The target is an ImmA/IrrE family metallo-endopeptidase from Corynebacterium.

Target sequence: MTKSLHDLATLHHIHITWHTGGPKGAWLPSTRQISLRADMSDTQTLCTLAHELGHALQRHHACSDGKQERQADKWAANTLITIDEYAQAELLHDGHPGAIADELGVTRHLVEAWQSIYENQLTLRKAA

Starting minibinder: MSEEERKKEIISVMRSDIEKVKEKLKKGEISPISKEALEKLLKKMEVLLEIAEKAKSPLGVFLIFIQVLRAFQ

Predicted complex (target, then binder):
Amino acid sequence: MTKSLHDLATLHHIHITWHTGGPKGAWLPSTRQISLRADMSDTQTLCTLAHELGHALQRHHACSDGKQERQADKWAANTLITIDEYAQAELLHDGHPGAIADELGVTRHLVEAWQSIYENQLTLRKAA
Amino acid sequence: MSEEERKKEIISVMRSDIEKVKEKLKKGEISPISKEALEKLLKKMEVLLEIAEKAKSPLGVFLIFIQVLRAFQ
Repeated sequence: MTKSLHDLATLHHIHITWHTGGPKGAWLPSTRQISLRADMSDTQTLCTLAHELGHALQRHHACSDGKQERQADKWAANTLITIDEYAQAELLHDGHPGAIADELGVTRHLVEAWQSIYENQLTLRKAA
Repeated sequence: MSEEERKKEIISVMRSDIEKVKEKLKKGEISPISKEALEKLLKKMEVLLEIAEKAKSPLGVFLIFIQVLRAFQ
């Protein structure tokens, strides 16, 4: 998965750099750079990179708003988590987001973002 | 939406979709090959419903159920 994200960044001419302190990640559109904080776990680094790529590929501003943050989270979730993997983890762990996150190798935040995508789909089907 | 409310809605949608397949089989105006394919689809759907009913949070199972329906078409 990490090689796939690095390849994707290269394909889109996005350069990955590292920083100390401050936010976990930043999309810098003026220089087409993603900067990642150096003190994070492998899991946090992976999810942060996917989140910032979500900003980059959706052409978000450097100072994103709440909508753009949700869009980046949704992009990252769909990129890192498949339906088959999620279903298997969900059954194994009785739907507990923290345990699912550990099983999938992603953050709990990203599992919750993933769930929210498909919960909305259920709501739309119900209303039809 | 609470986890229990979400489960109830998933089960309701799955049961509704299963009834639609059963009605199509009951009409009997389909080829033997199409009937066999629809019967296999129905068996998969019913297995997934059983799994969903036992699960505390069957969102993933529901999405697999939807994939099975889409792949049939």

All the structures and outcomes here came from computed predictions, and none was measured.

## Variant 1: I64->V

The first swap, I64->V, trimmed a methyl group from the binder's third helix. The parent, meaning the best design so far, was the starting sequence, which had no reliable placement on the target and so no contacts to read. Adding the swap was predicted to weaken binding. The variant could not be placed either, leaving the cause unknown.

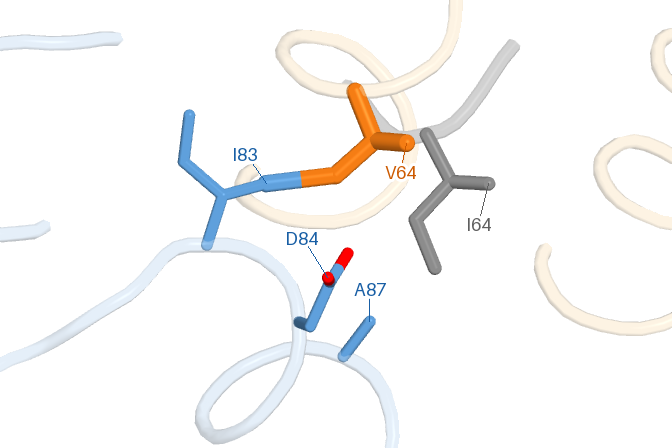
Binder swap I64->V, with the old side chain in gray, the new one in orange, and target residues I83, D84 and A87 in blue. The close-ups each come from a single predicted structure, whose polar contacts are dashed; the text counts only contacts that most of the models share.

## Variant 2: E9->Y + V61->E

E9->Y + V61->E traded an acid for an aromatic ring in the binder's first helix and put a charge at a hydrophobic position in the third. The prediction classed the pair as affinity-reducing. No trustworthy complex emerged to explain why.

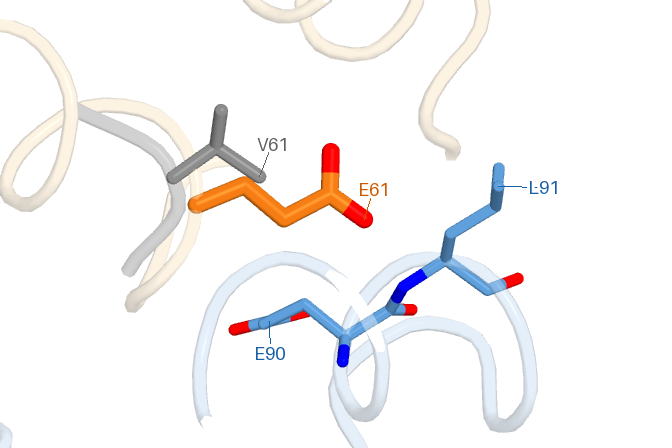
V61->E near target E90 and L91, with the parent laid onto the variant's pose.

## Variant 3: I51->Q + L63->F

I51->Q + L63->F made the binder's second helix more polar and its third bulkier. Following these swaps, it was expected to bind less tightly, and its position on the target remained uncertain.

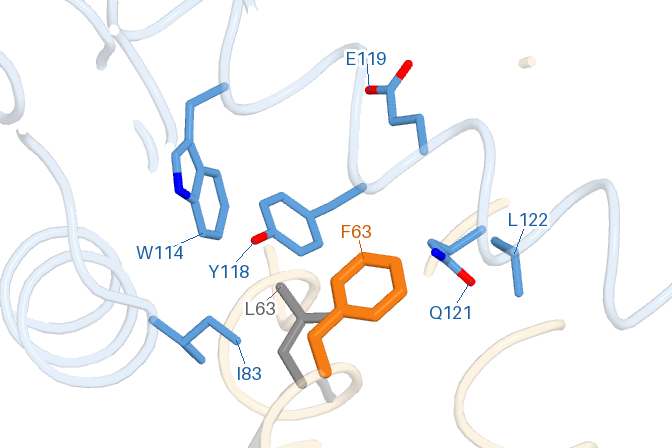
L63->F among target residues including I83, W114 and Y118.

## Variant 4: R6->G + E9->D

In the binder's first helix, R6->G + E9->D removed a positive side chain and shortened a negative one. Adding them made predicted binding weaker, again without a dependable pose. Glycine and aspartate are both poor helix formers, which may have contributed.

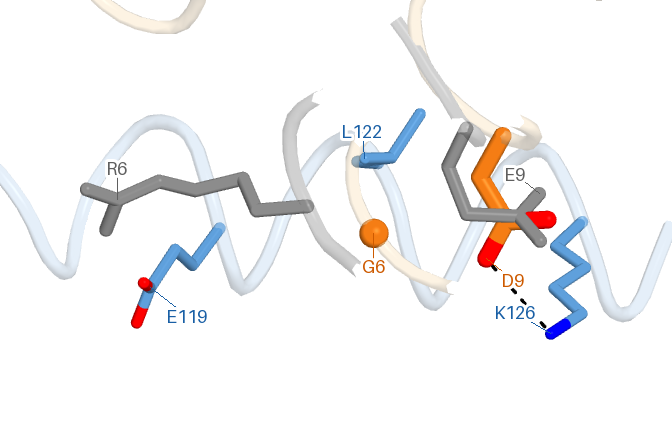
R6->G + E9->D near target E119, L122 and K126.

## Variant 5: E9->K + G60->K

E9->K + G60->K reversed a charge in the binder's first helix and replaced a glycine in the third with a long side chain. The computed verdict was reduced affinity. There were still no credible contacts to interpret.

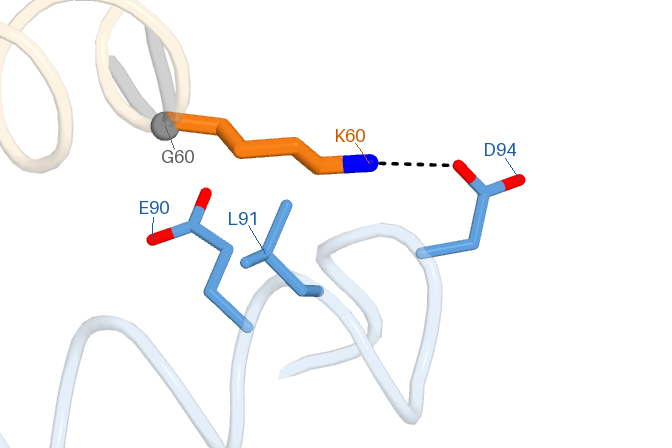
G60->K near target E90, L91 and D94, with the parent superimposed on the variant's pose.

## Variant 6: P58->L + G60->A

P58->L + G60->A replaced a rigid loop proline and a flexible glycine around the start of the binder's third helix. With these swaps, the modelled binder held the target less tightly. Its placement was too uncertain to suggest a reason.

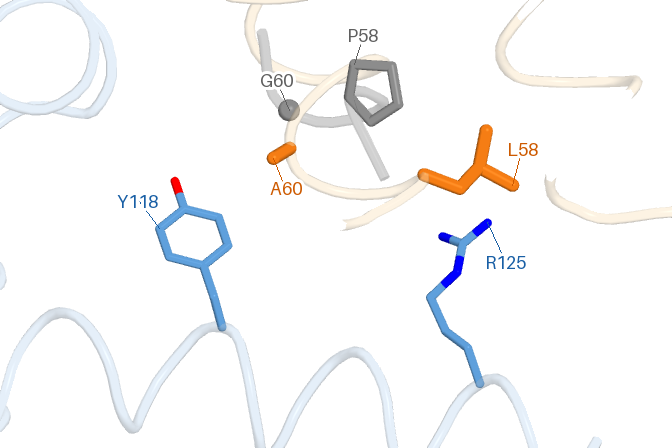
P58->L + G60->A with target Y118 and R125, the parent overlaid on the variant's pose.

## Variant 7: Q67->L

Q67->L exchanged a polar amide in the binder's third helix for a hydrocarbon of similar size. Adding it was expected to weaken binding, and the greasier surface did not settle the binder onto a site.

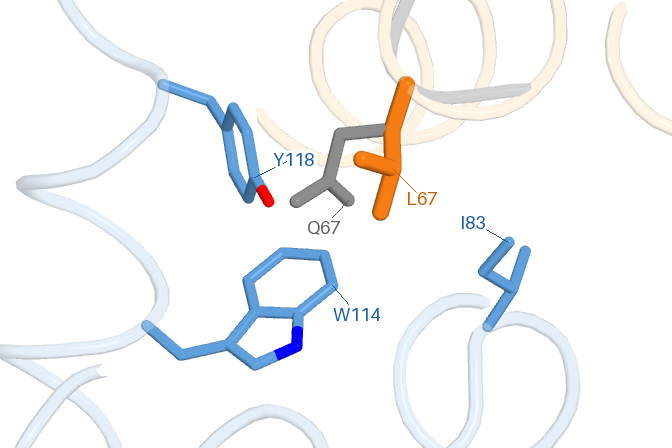
Q67->L near target I83, W114 and Y118, with the parent laid onto the variant's pose.

## Variant 8: E9->A + D17->N + P58->S + Q67->A

E9->A + D17->N + P58->S + Q67->A took away two of the binder's negative charges, its loop proline and a glutamine. This set was classed as lowering predicted affinity, with no clear complex to inspect. The starting sequence remained the parent.

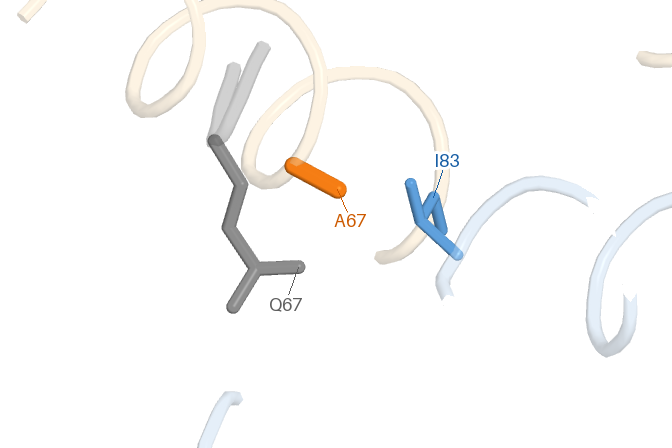
Q67->A near target I83, with the parent superimposed on the variant's pose.

## Variant 9: R15->K + S57->A

R15->K + S57->A kept a positive charge in the binder's first helix and removed a hydroxyl from the loop before the third. Following these swaps, the binder was predicted to bind far more tightly, and it became the parent.

It now had a well-defined pose. Binder A57 rested against target E90, while binder K15 made no lasting contact. That points toward the loop swap, perhaps because a small methyl group fitted well against the glutamate's carbon stem, but neither swap was tested alone.

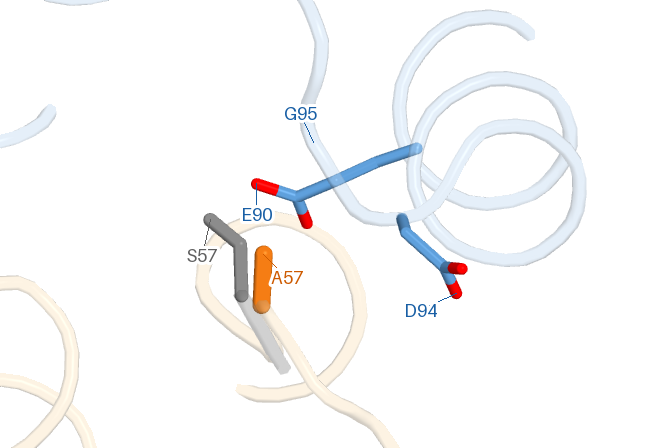
S57->A beside target E90, D94 and G95.

## Variant 10: A55->R + K56->M + A57->M + R70->S

A55->R + K56->M + A57->M + R70->S mostly rewrote that loop. In the parent, binder A55 grazed target L91, and binder K56 and A57 lay against target D94 and E90, respectively. Farther along, binder R70 hydrogen-bonded to target Q121.

Adding the swaps made computed binding much weaker, and the defined pose was lost. Long side chains may have crowded the loop, though the removal of the hydrogen-bonding arginine could also have mattered.

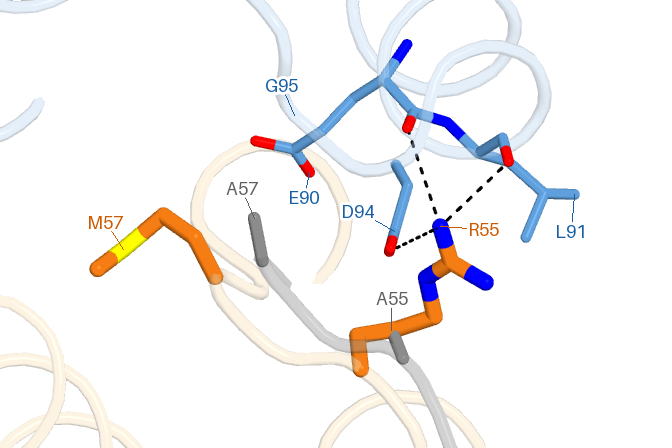
A55->R + A57->M near target E90, L91, D94 and G95.

## Variant 11: E9->D + I51->V + F62->L + Q67->I

E9->D + I51->V + F62->L + Q67->I altered all three binder helices. Binder E9 had touched target L122 and formed a salt bridge with target K126. Binder I51 had met target L91, binder F62 had leaned on target L122 and R125, and binder Q67 had contacted target I83.

The prediction classed this variant as strongly affinity-reducing, and it could no longer be placed reliably. Shortening several contacting side chains at once plausibly loosened the fit.

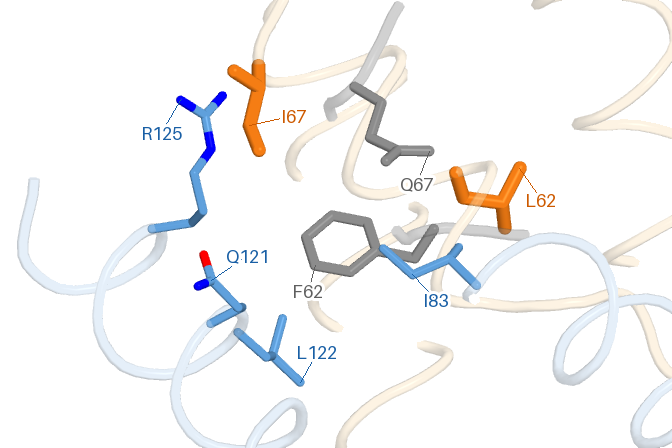
F62->L + Q67->I near target I83, Q121, L122 and R125, with the variant laid onto the parent's pose.

## Variant 12: R6->N + R70->S

R6->N + R70->S removed two binder arginines. The first had made a salt bridge with target E119, and the second a hydrogen bond with target Q121. Without them, the binder was expected to bind less tightly.

Neither replacement kept a stable contact, probably because both were too short to reach. Binder L59 picked up a contact with target Y118, but that apparently did not cover the loss.

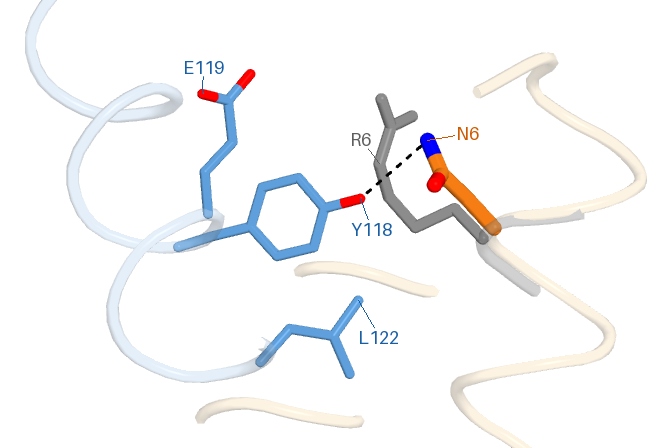
R6->N near target Y118, E119 and L122.

## Variant 13: L63->A

L63->A cut back a leucine in the binder's third helix that had touched target I83, W114, Y118 and Q121. Adding this swap was predicted to make binding much tighter, and it was carried forward.

The alanine still reached target I83, W114 and Y118. Elsewhere, binder V13 gained contacts with target L122, R125 and K126, while binder F62 lost touch with target R125. The leucine had probably propped the proteins apart, and a smaller side chain let the binder's first helix settle in. That reading also fits the setback in variant 3, which included the bulkier L63->F.

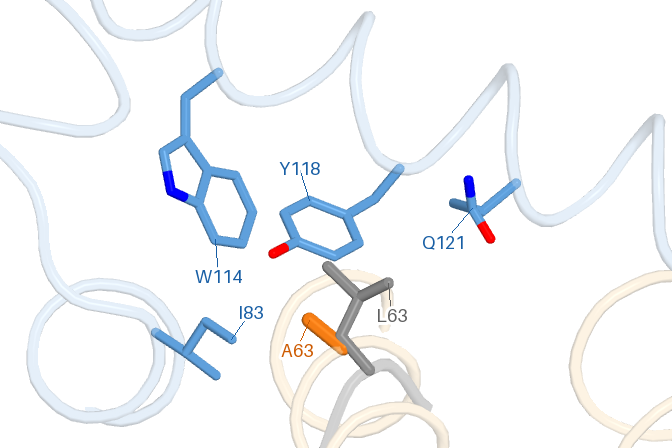
L63->A against target I83, W114, Y118 and Q121.

## Variant 14: E3->I + E9->L + P32->N + I66->L

Next came E3->I + E9->L + P32->N + I66->L. Binder E3 had only brushed target G95, and binder P32 had no regular partner. Binder E9 had lain against target L122 and K126, with a salt bridge to the lysine, and binder I66 had touched target R125. The set was classed as enhancing predicted affinity, and all four swaps entered the parent.

Binder L9 kept the same neighbors without the salt bridge, and binder L66 reached target Q121 as well as R125. The binder's I3 and N32 made no consistent contact. Binder L59 gained target W114, while binder F62 lost target Q121.

Leucine may suit the greasy surface formed by target L122 and the stem of K126. Still, no swap was isolated, and the earlier losing changes at binder position 9 had also come with other swaps.

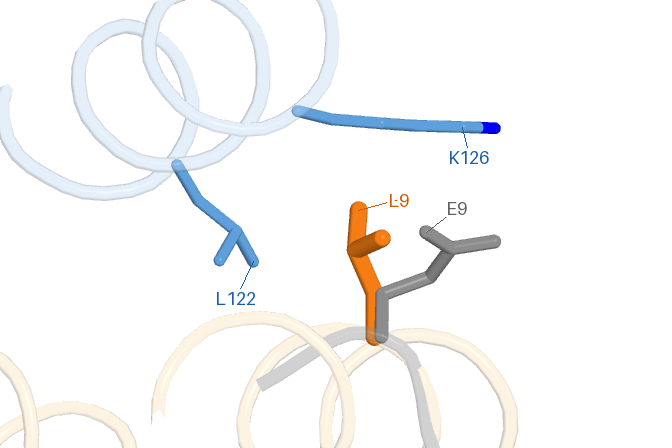
E9->L beside target L122 and K126.

## Variant 15: S12->E

S12->E placed an acid in the binder's first helix, where the serine had made no persistent target contact. Following the swap, the binder was predicted to bind about as tightly as the parent, which was retained. The glutamate found no stable partner either, which likely explains the small effect.

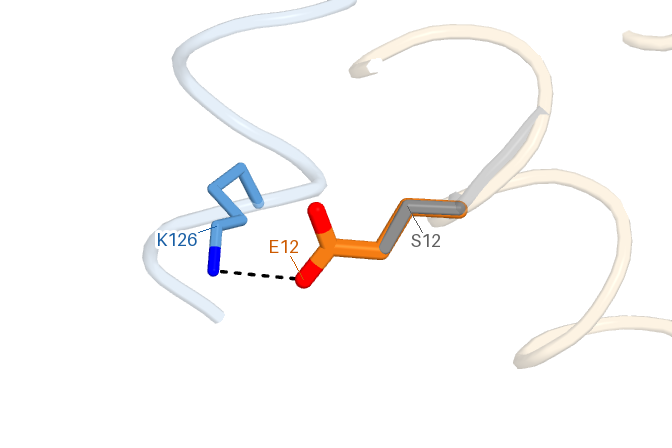
S12->E with target K126.

## Variant 16: Q67->L

Q67->L returned, this time in a parent whose glutamine lightly touched target I83. Adding it made modelled binding much weaker.

The leucine did sit against target I83, and binder L59 gained a contact with target E119. However, binder R6, L59 and V61 lost their packing against target E119, W114 and L91, respectively. One closer local contact seems to have shifted the binder at the expense of the wider fit.

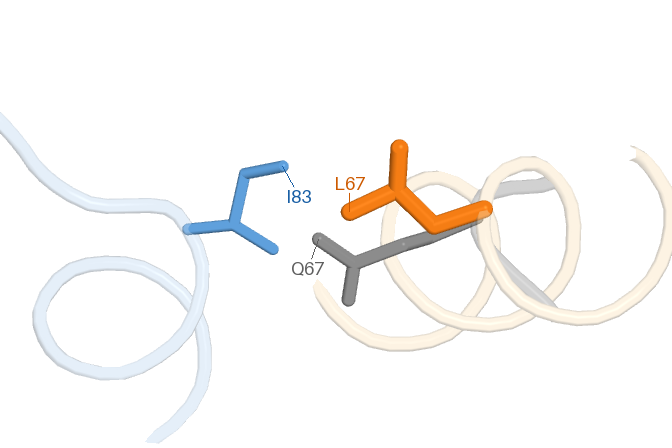
Q67->L beside target I83.

## Variant 17: V21->T + A71->K

V21->T + A71->K made the binder's first and third helices more polar, at positions with no sustained target contact. The computed classification was roughly affinity-neutral, and the parent stayed. The new side chains did not engage the target either, consistent with that result.

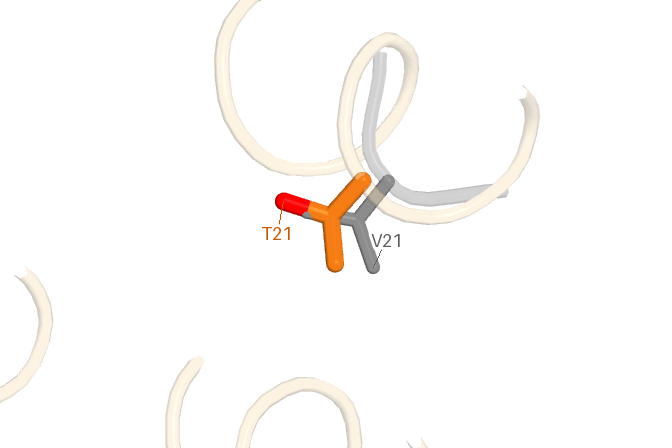
V21->T, with no target residue close enough to draw.

## The best design and what the target wants

The best design was variant 14, carrying E3->I + E9->L + R15->K + P32->N + S57->A + L63->A + I66->L. Its predicted binding was far better than that of the starting design, and its interface was modelled with confidence.

Final sequence: MSIEERKKLIISVMKSDIEKVKEKLKKGEISNISKEALEKLLKKMEVLLEIAEKAKAPLGVFAIFLQVLRAFQ

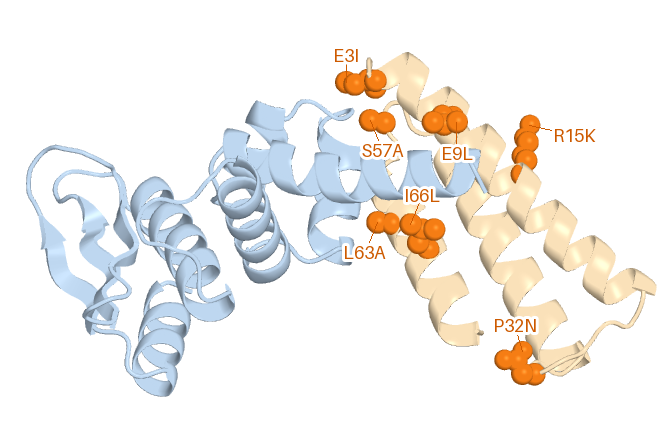
The final complex, with the target in pale blue, the binder in pale orange and the side chains that differ from the start as orange spheres.

The predictions favored a close-fitting hydrophobic center on the binder's third helix. The clearest lesson was to keep position 63 small, with alanine facing target I83, W114 and Y118. Around it, binder L59 covered target W114, Q115 and Y118, binder V61 met target L91, and binder I64 met target I83 and A87. The binder's nonpolar L9, I10, V13 and F62 gathered around target L122, while its L66 lay along target Q121 and R125.

At the rim, the favored design used polar side chains with enough reach. Binder R6 formed salt bridges with target E90 and E119, binder D17 paired with target R125, and binder R70 hydrogen-bonded to target Q121. In the loop, binder K56 rested on target D94 and the small A57 on target E90, which also took hydrogen bonds from the backbone of binder L59 and G60.

The predictions argued against leucine at binder position 67, which lost in two different parents. On the less direct evidence of combined swaps, they also disfavored bulk at binder positions 55 and 57, removing both rim arginines, and shortening several contacting side chains together.